Interviewer: What is the target, and where does the binder sit?

Designer: It is a thioesterase-like family protein from Leptospira, possibly just one domain. The site is mostly beta strands. A 91-residue minibinder pairs its first strand with one of them and lays its second helix across their side chains. All structures and outcomes here are computed, not measured, with effects drawn from comparing predicted interfaces.

Interviewer: The target sequence is: MNSQNLDLTHIEPIVLWSESDYRGQIHFPDSILVQTEFRTITNARYKIIQKLIRKSDSRVVCNSNSFCILFDSNRNRPWKQSVSLRAV

The starting binder is: SESVTKTIEINLALLNPKYVSDQRGDVEYALFFAQEVALDLNGEGLKPEVSEERIERIAKRVAKALKEEGQDVDTEVIKKMVRQVLEQLAQ

This is the structural model for those sequences.
């Protein structure tokens, strides 16, 4: 296996489901601080957990939770990640 | 190797002003943008290489999704935001 030349263009993230809880609004010229947590479930399954915070008063304006899967379009199935992407 | 957490700042002033005045629209757009960046990182952490290829890839995905929702945002504006976010993550 040549992990240095591994072409991952056929590996595509797919959001299987998502939920969001909108708690507030923002008006220009404010900013949003986005905390993103990336949580691995299995080799190809992971969660993206995001909290959006209004910078002006540090209040949470959105919570989001997305369940994602890495999909191998060449094999038409979930990506089966090797133990190492580099040759061992 | 476990969870990775990063905080980025998204300055909505970089977008077309017509997209920054809606309560849910502004926040929903920021979430969508942040999600597209996180998806491109493919769960490998939040210290991305800041390359033109990555910027272009993310910007095209964002522009396409926005257009499907009836929002025709200039791709160069989206690229500027993507670069800014990636640079924050790379620090």
């Amino acid at each position: 296996m040549n992990s240095q030349n591994l072409d991952l263009t056929h590996i595509e993230p797919i959001v299987l489901w998502s939920e969001s809880d909108y708690r507030g609004q923002i008006h220009f010229p404010d900013s949003i601080l986005v905390q993103t947590e990336f949580r691995t479930i299995t080799n190809a399954r992971y969660k993206i957990i995001q909290k959006l915070i209004r910078k002006s008063d540090s209040r949470v304006v959105c919570n989001s939770n997305s369940f994602c899967i890495l999909f191998d379009s060449n094999r038409n199935r979930p990506w089966k990640q090797s133990v190492s992407l580099r040759a061992v | 190797s476990e969870s990775v957490t990063k905080t980025i700042e998204i300055n909505l002033a970089l977008l077309n002003p017509k997209y920054v005045s809606d309560q849910r629209g502004d926040v929903e757009y920021a979430l969508f943008f942040a999600q597209e960046v996180a998806l491109d990182l493919n769960g490998e952490g939040l210290k991305p290489e800041v390359s033109e290829e990555r910027i272009e890839r993310i910007a095209k995905r964002v522009a396409k999704a926005l257009k499907e929702e009836g929002q025709d945002v200039d791709t160069e504006v989206i690229k500027k935001m993507v670069r800014q976010v990636l640079e924050q993550l790379a620090q």

In the binder's first strand, I8 touches target V34 and shares a backbone hydrogen bond with it. Is I8F predicted to bind more strongly?

Designer: Yes, it appears to, and it becomes the current lead. F8 keeps both interactions, and its ring may cover V34 better. Elsewhere, binder L31 and N42 gain contacts with target C62 and F38, while binder A13 and Q35 lose theirs with target F28 and S66.

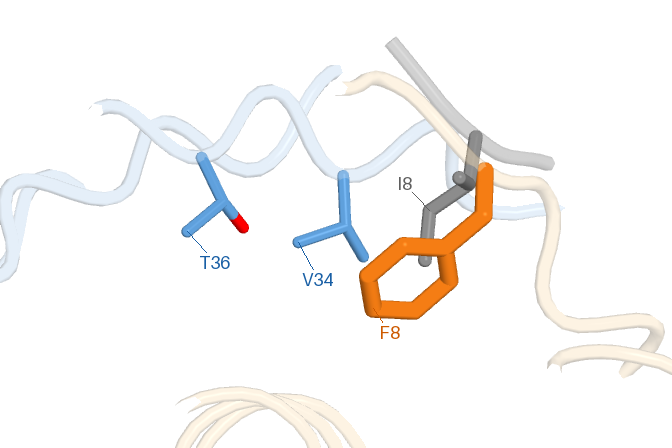
I8F beside target V34 and T36, with the old side chain gray, the new one orange and target residues blue. The close-ups each come from a single predicted structure, whose polar contacts are dashed; the text follows the consensus of the predictions, so the two can differ.

Interviewer: On the same strand, binder V4 pairs its backbone with target F38. What affinity change is expected for V4A?

Designer: None to speak of, so the lead stays. A4 only grazes target T36, and the F38 pairing disappears, along with hydrogen bonds from binder E2 and S3. This suggests that pairing at the strand's tip contributes little.

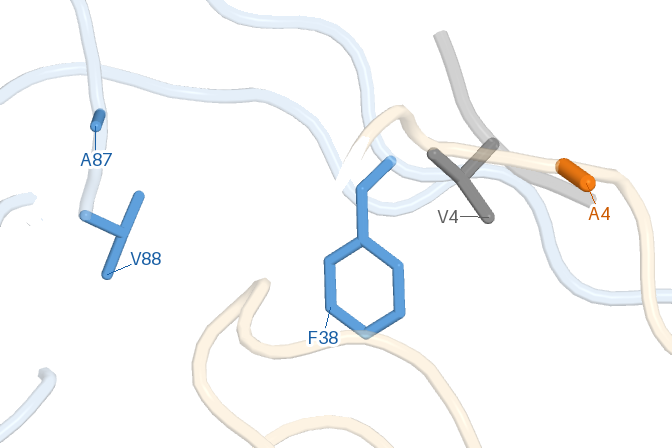
V4A with target F38, A87 and V88.

Interviewer: Binder A34, in the second helix, rests against target V34, and its backbone hydrogen-bonds to target Q50. Does A34L make a weaker binder?

Designer: Yes, a far weaker one in the prediction. The variant cannot be placed reliably on the target, so crowding by the larger leucine is only an inference.

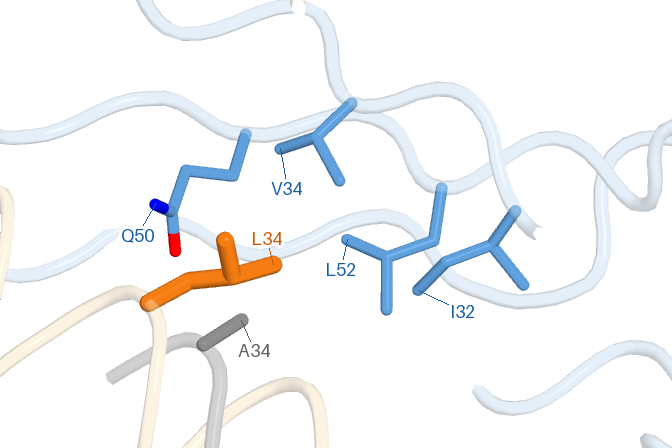
A34L with target I32, V34, Q50 and L52.

Interviewer: Binder S1, at the strand's tip, just brushes target R39 and T40. Does S1W compromise binding relative to the current lead?

Designer: Yes, it is predicted to. W1 lies against both residues, but binder S3 loses its hydrogen bond to target E37, and other contacts shift. Accommodating the large ring may disturb the fit elsewhere.

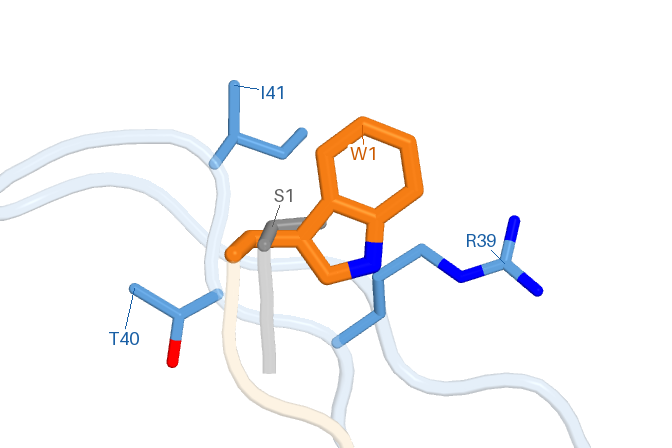
S1W with target R39, T40 and I41.

Interviewer: In the second helix, binder Q35 hydrogen-bonds to target S64. Would Q35Y be expected to raise or lower binding?

Designer: Neither, most likely, so Q35 stays. Tyrosine trades that bond for contact with target V15, while binder L31 leaves target L52. The gain and losses may cancel.

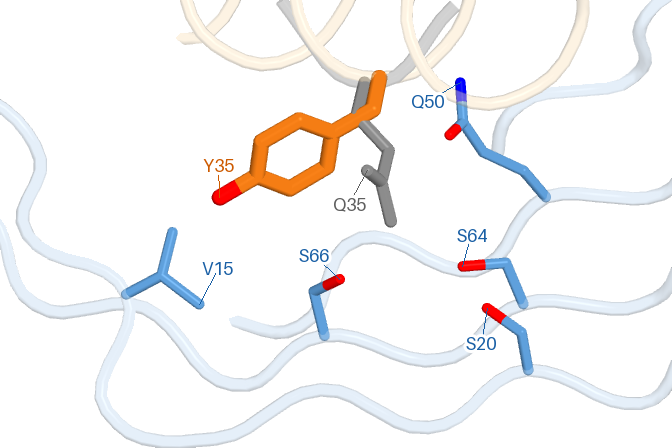
Q35Y with target V15, S20, Q50, S64 and S66.

Interviewer: Back at binder A34, against target V34 and Q50, is it fair to say A34M outperforms the current lead?

Designer: No, its predicted binding is far worse. M34 still touches target V34, but the Q50 bond goes, and binder F8 loses its packing against V34. The longer side chain probably pushes the surfaces out of alignment.

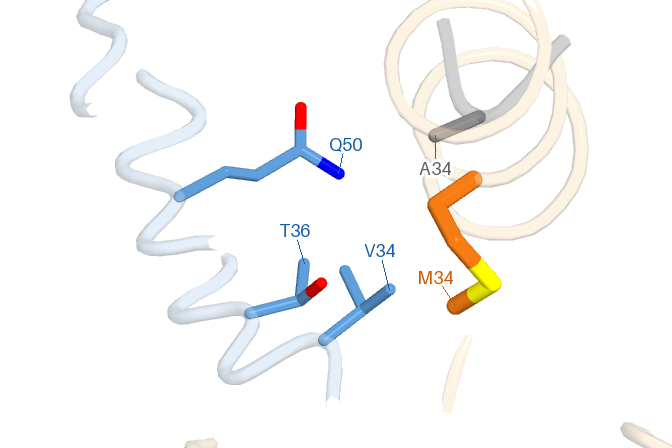
A34M with target V34, T36 and Q50.

Interviewer: Binder F8 lies against target V34 and pairs with its backbone. Is F8G predicted to bind more strongly?

Designer: No, far more weakly, and no dependable arrangement emerges. Glycine removes the side chain and makes the backbone more flexible, which likely undermines both packing and strand pairing.

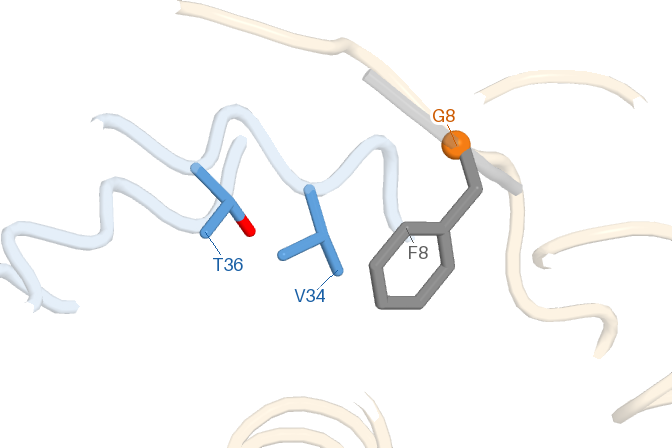
F8G with target V34 and T36.

Interviewer: What affinity change is expected for A34H, which puts a ring where the binder's alanine meets target V34 and Q50?

Designer: A large decrease. The modelled complex is too uncertain to supply contacts, but histidine plausibly lacks room, like leucine and methionine.

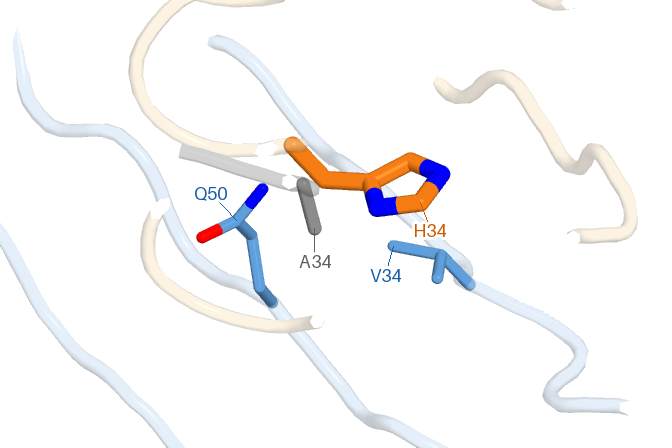
A34H with target V34 and Q50.

Interviewer: Near the strand's tip, binder E2 pairs its backbone with target T40. Does the swap E2S weaken binding?

Designer: It is predicted to be equivalent, so E2 stays. Serine keeps the same backbone bond, which presumably has no need of the glutamate side chain.

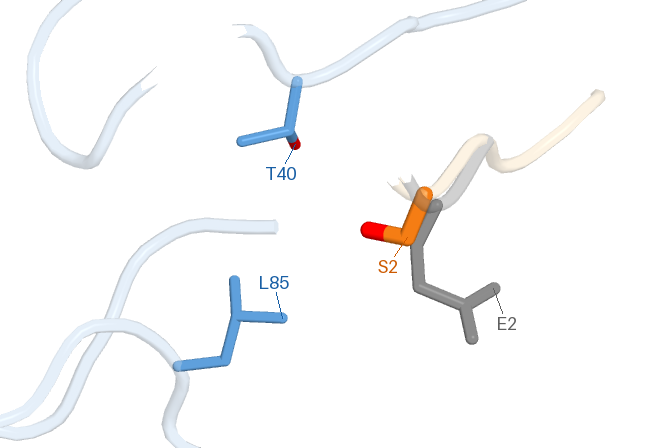
E2S with target T40 and L85.

Interviewer: A34S adds a hydroxyl to the binder's alanine beside target V34 and Q50. Does that compromise binding?

Designer: Yes, severely, according to the prediction, which leaves the binder's placement unresolved. Serine is small, so bulk alone seems insufficient to explain this position. Burying an unpartnered hydroxyl may be costly too.

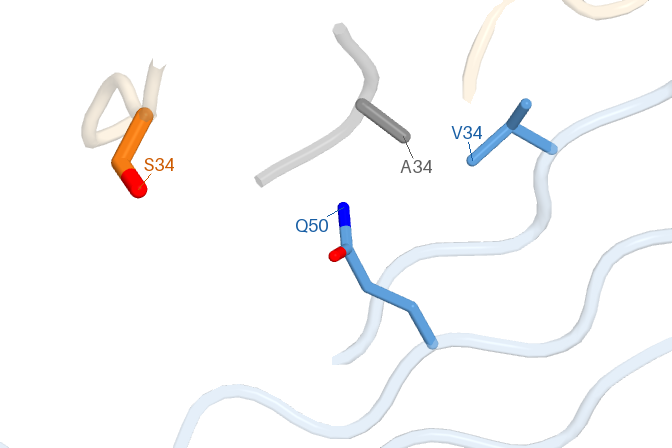
A34S, laid onto the earlier design's pose, with target V34 and Q50.

Interviewer: Would F8L, changing the binder's ring against target V34 to leucine, be expected to raise or lower binding?

Designer: Lower it sharply, most likely. There is no trustworthy pose to explain why. Since the starting isoleucine supports an interface, hydrophobicity alone seems insufficient. Shape may matter, as may the greater preference of isoleucine and phenylalanine for strands.

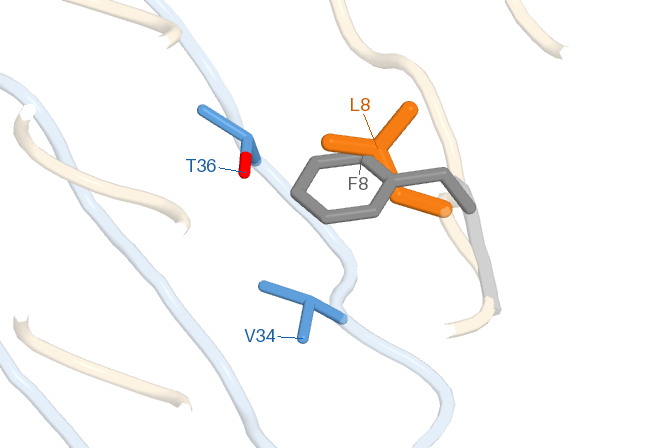
F8L with target V34 and T36.

Interviewer: Binder D26, in the second helix, touches target I26. Is it fair to say D26L outperforms the current lead?

Designer: Yes, by a large predicted margin, and it joins I8F in the lead. L26 touches the same isoleucine, while binder V27 and L31 lose contacts with target Q25 and L52. The likely benefit is replacing a charge, costly to shield from water, with a nonpolar side chain that suits its neighbor.

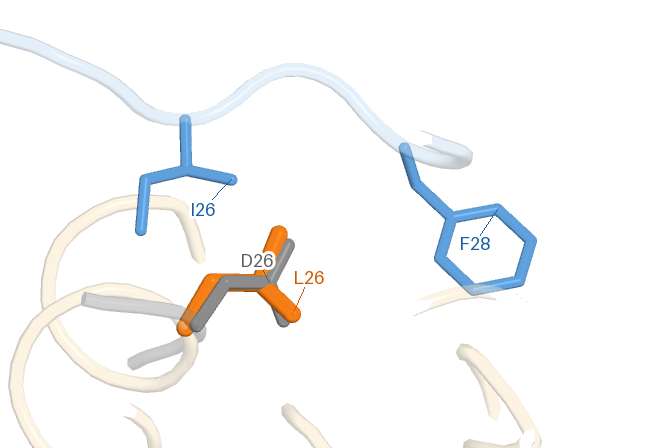
D26L with target I26 and F28.

Interviewer: Binder L15, in a loop, skims target F28. Is L15F predicted to bind more strongly?

Designer: No, it appears to bind more weakly. F15 makes no consistent contact with the target. Losing so light a touch does not clearly explain the decline.

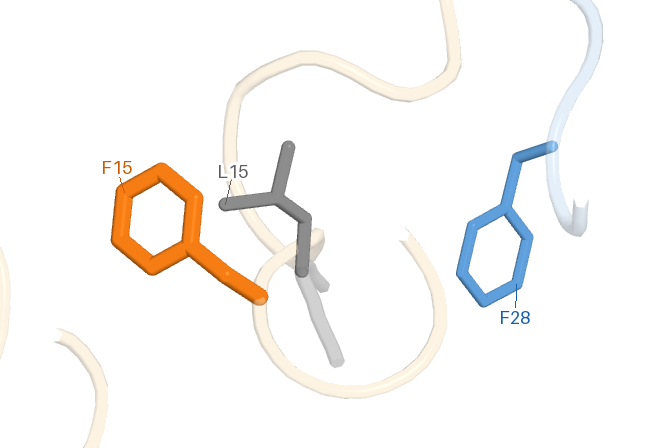
L15F with target F28.

Interviewer: Binder A38, in the second helix, nestles against target F38 and I48. What affinity change is expected in the A38K trial?

Designer: A large decrease. Lysine touches target T36 and F38 but leaves I48. Binder L31 loses target Y22 and C62, and binder A34 loses its bond to target Q50. A long, charged side chain in this nonpolar spot probably displaces the helix.

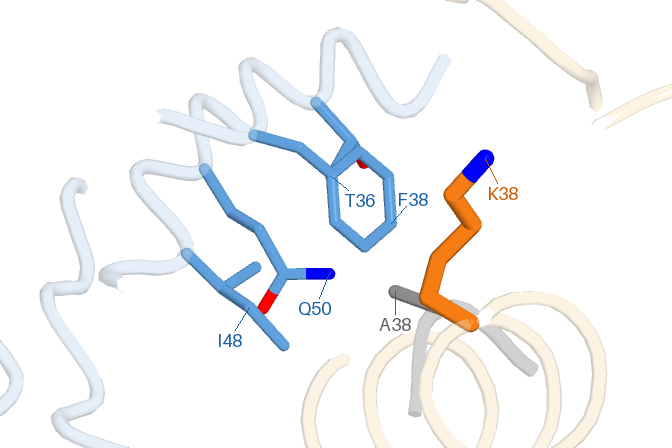
A38K with target T36, F38, I48 and Q50.

Interviewer: On that helix, binder V27 contacts target Y22 and I26. Does V27I make a weaker binder?

Designer: Not weaker, just equivalent in the prediction, so V27 stays. Isoleucine keeps both contacts, while binder L31 loses target C62. The extra carbon seems tolerated without adding anything.

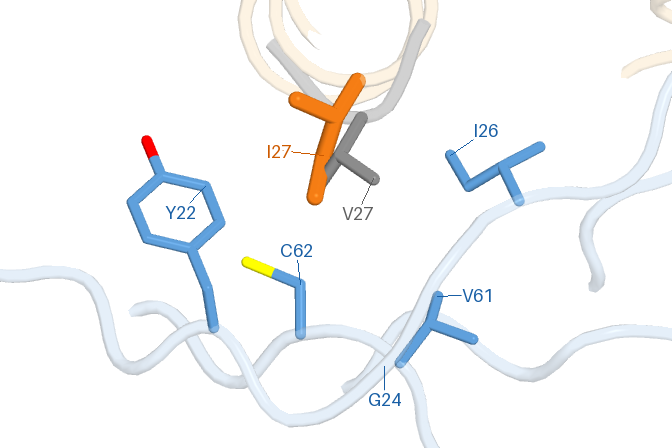
V27I with target Y22, G24, I26, V61 and C62.

Interviewer: Farther along that helix, binder N42 touches and hydrogen-bonds to target Y46. Would N42L be expected to raise or lower binding?

Designer: Raise it, most likely, and the swap is carried forward. Leucine gives up the hydrogen bond but contacts target F38, Y46, I48, C68 and L70. Covering that largely hydrophobic patch probably outweighs the lost bond.

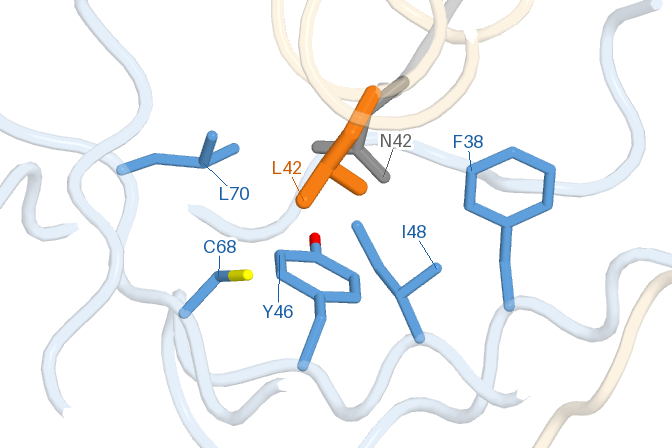
N42L with target F38, Y46, I48, C68 and L70.

Interviewer: Which design ranks best overall?

Designer: The one combining I8F, D26L and N42L. It is predicted to bind far better than the start, with a confidently modelled interface. Its sequence is: SESVTKTFEINLALLNPKYVSDQRGLVEYALFFAQEVALDLLGEGLKPEVSEERIERIAKRVAKALKEEGQDVDTEVIKKMVRQVLEQLAQ

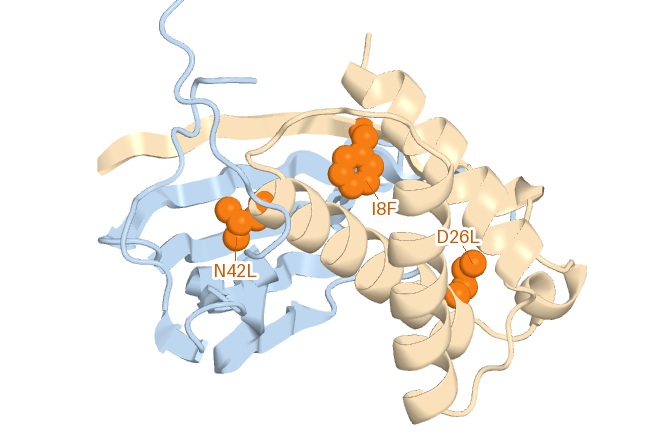
The final complex, with the target pale blue, the binder pale orange and the side chains changed by I8F, D26L and N42L as orange spheres.

Interviewer: What does this target want from a binder?

Designer: The predictions favor a paired strand beside a closely fitting, largely nonpolar helix face. Binder K6, F8 and I10 pair with target T36, V34 and I32. Phenylalanine is the best residue tried at binder position 8, ahead of isoleucine, while leucine and glycine fare badly.

On the helix, they favor leucine at 26, against target I26 and F28 in the final design, and at 42, in the patch around target Y46 and I48. Between these, alanine is preferred at binder 34 and 38. The swaps to avoid appear to be larger or polar residues at 34, lysine at 38, and bulky aromatics at peripheral positions 1 and 15. Binder positions 2, 4, 27 and 35 each tolerate the one alternative tried, without predicted gain.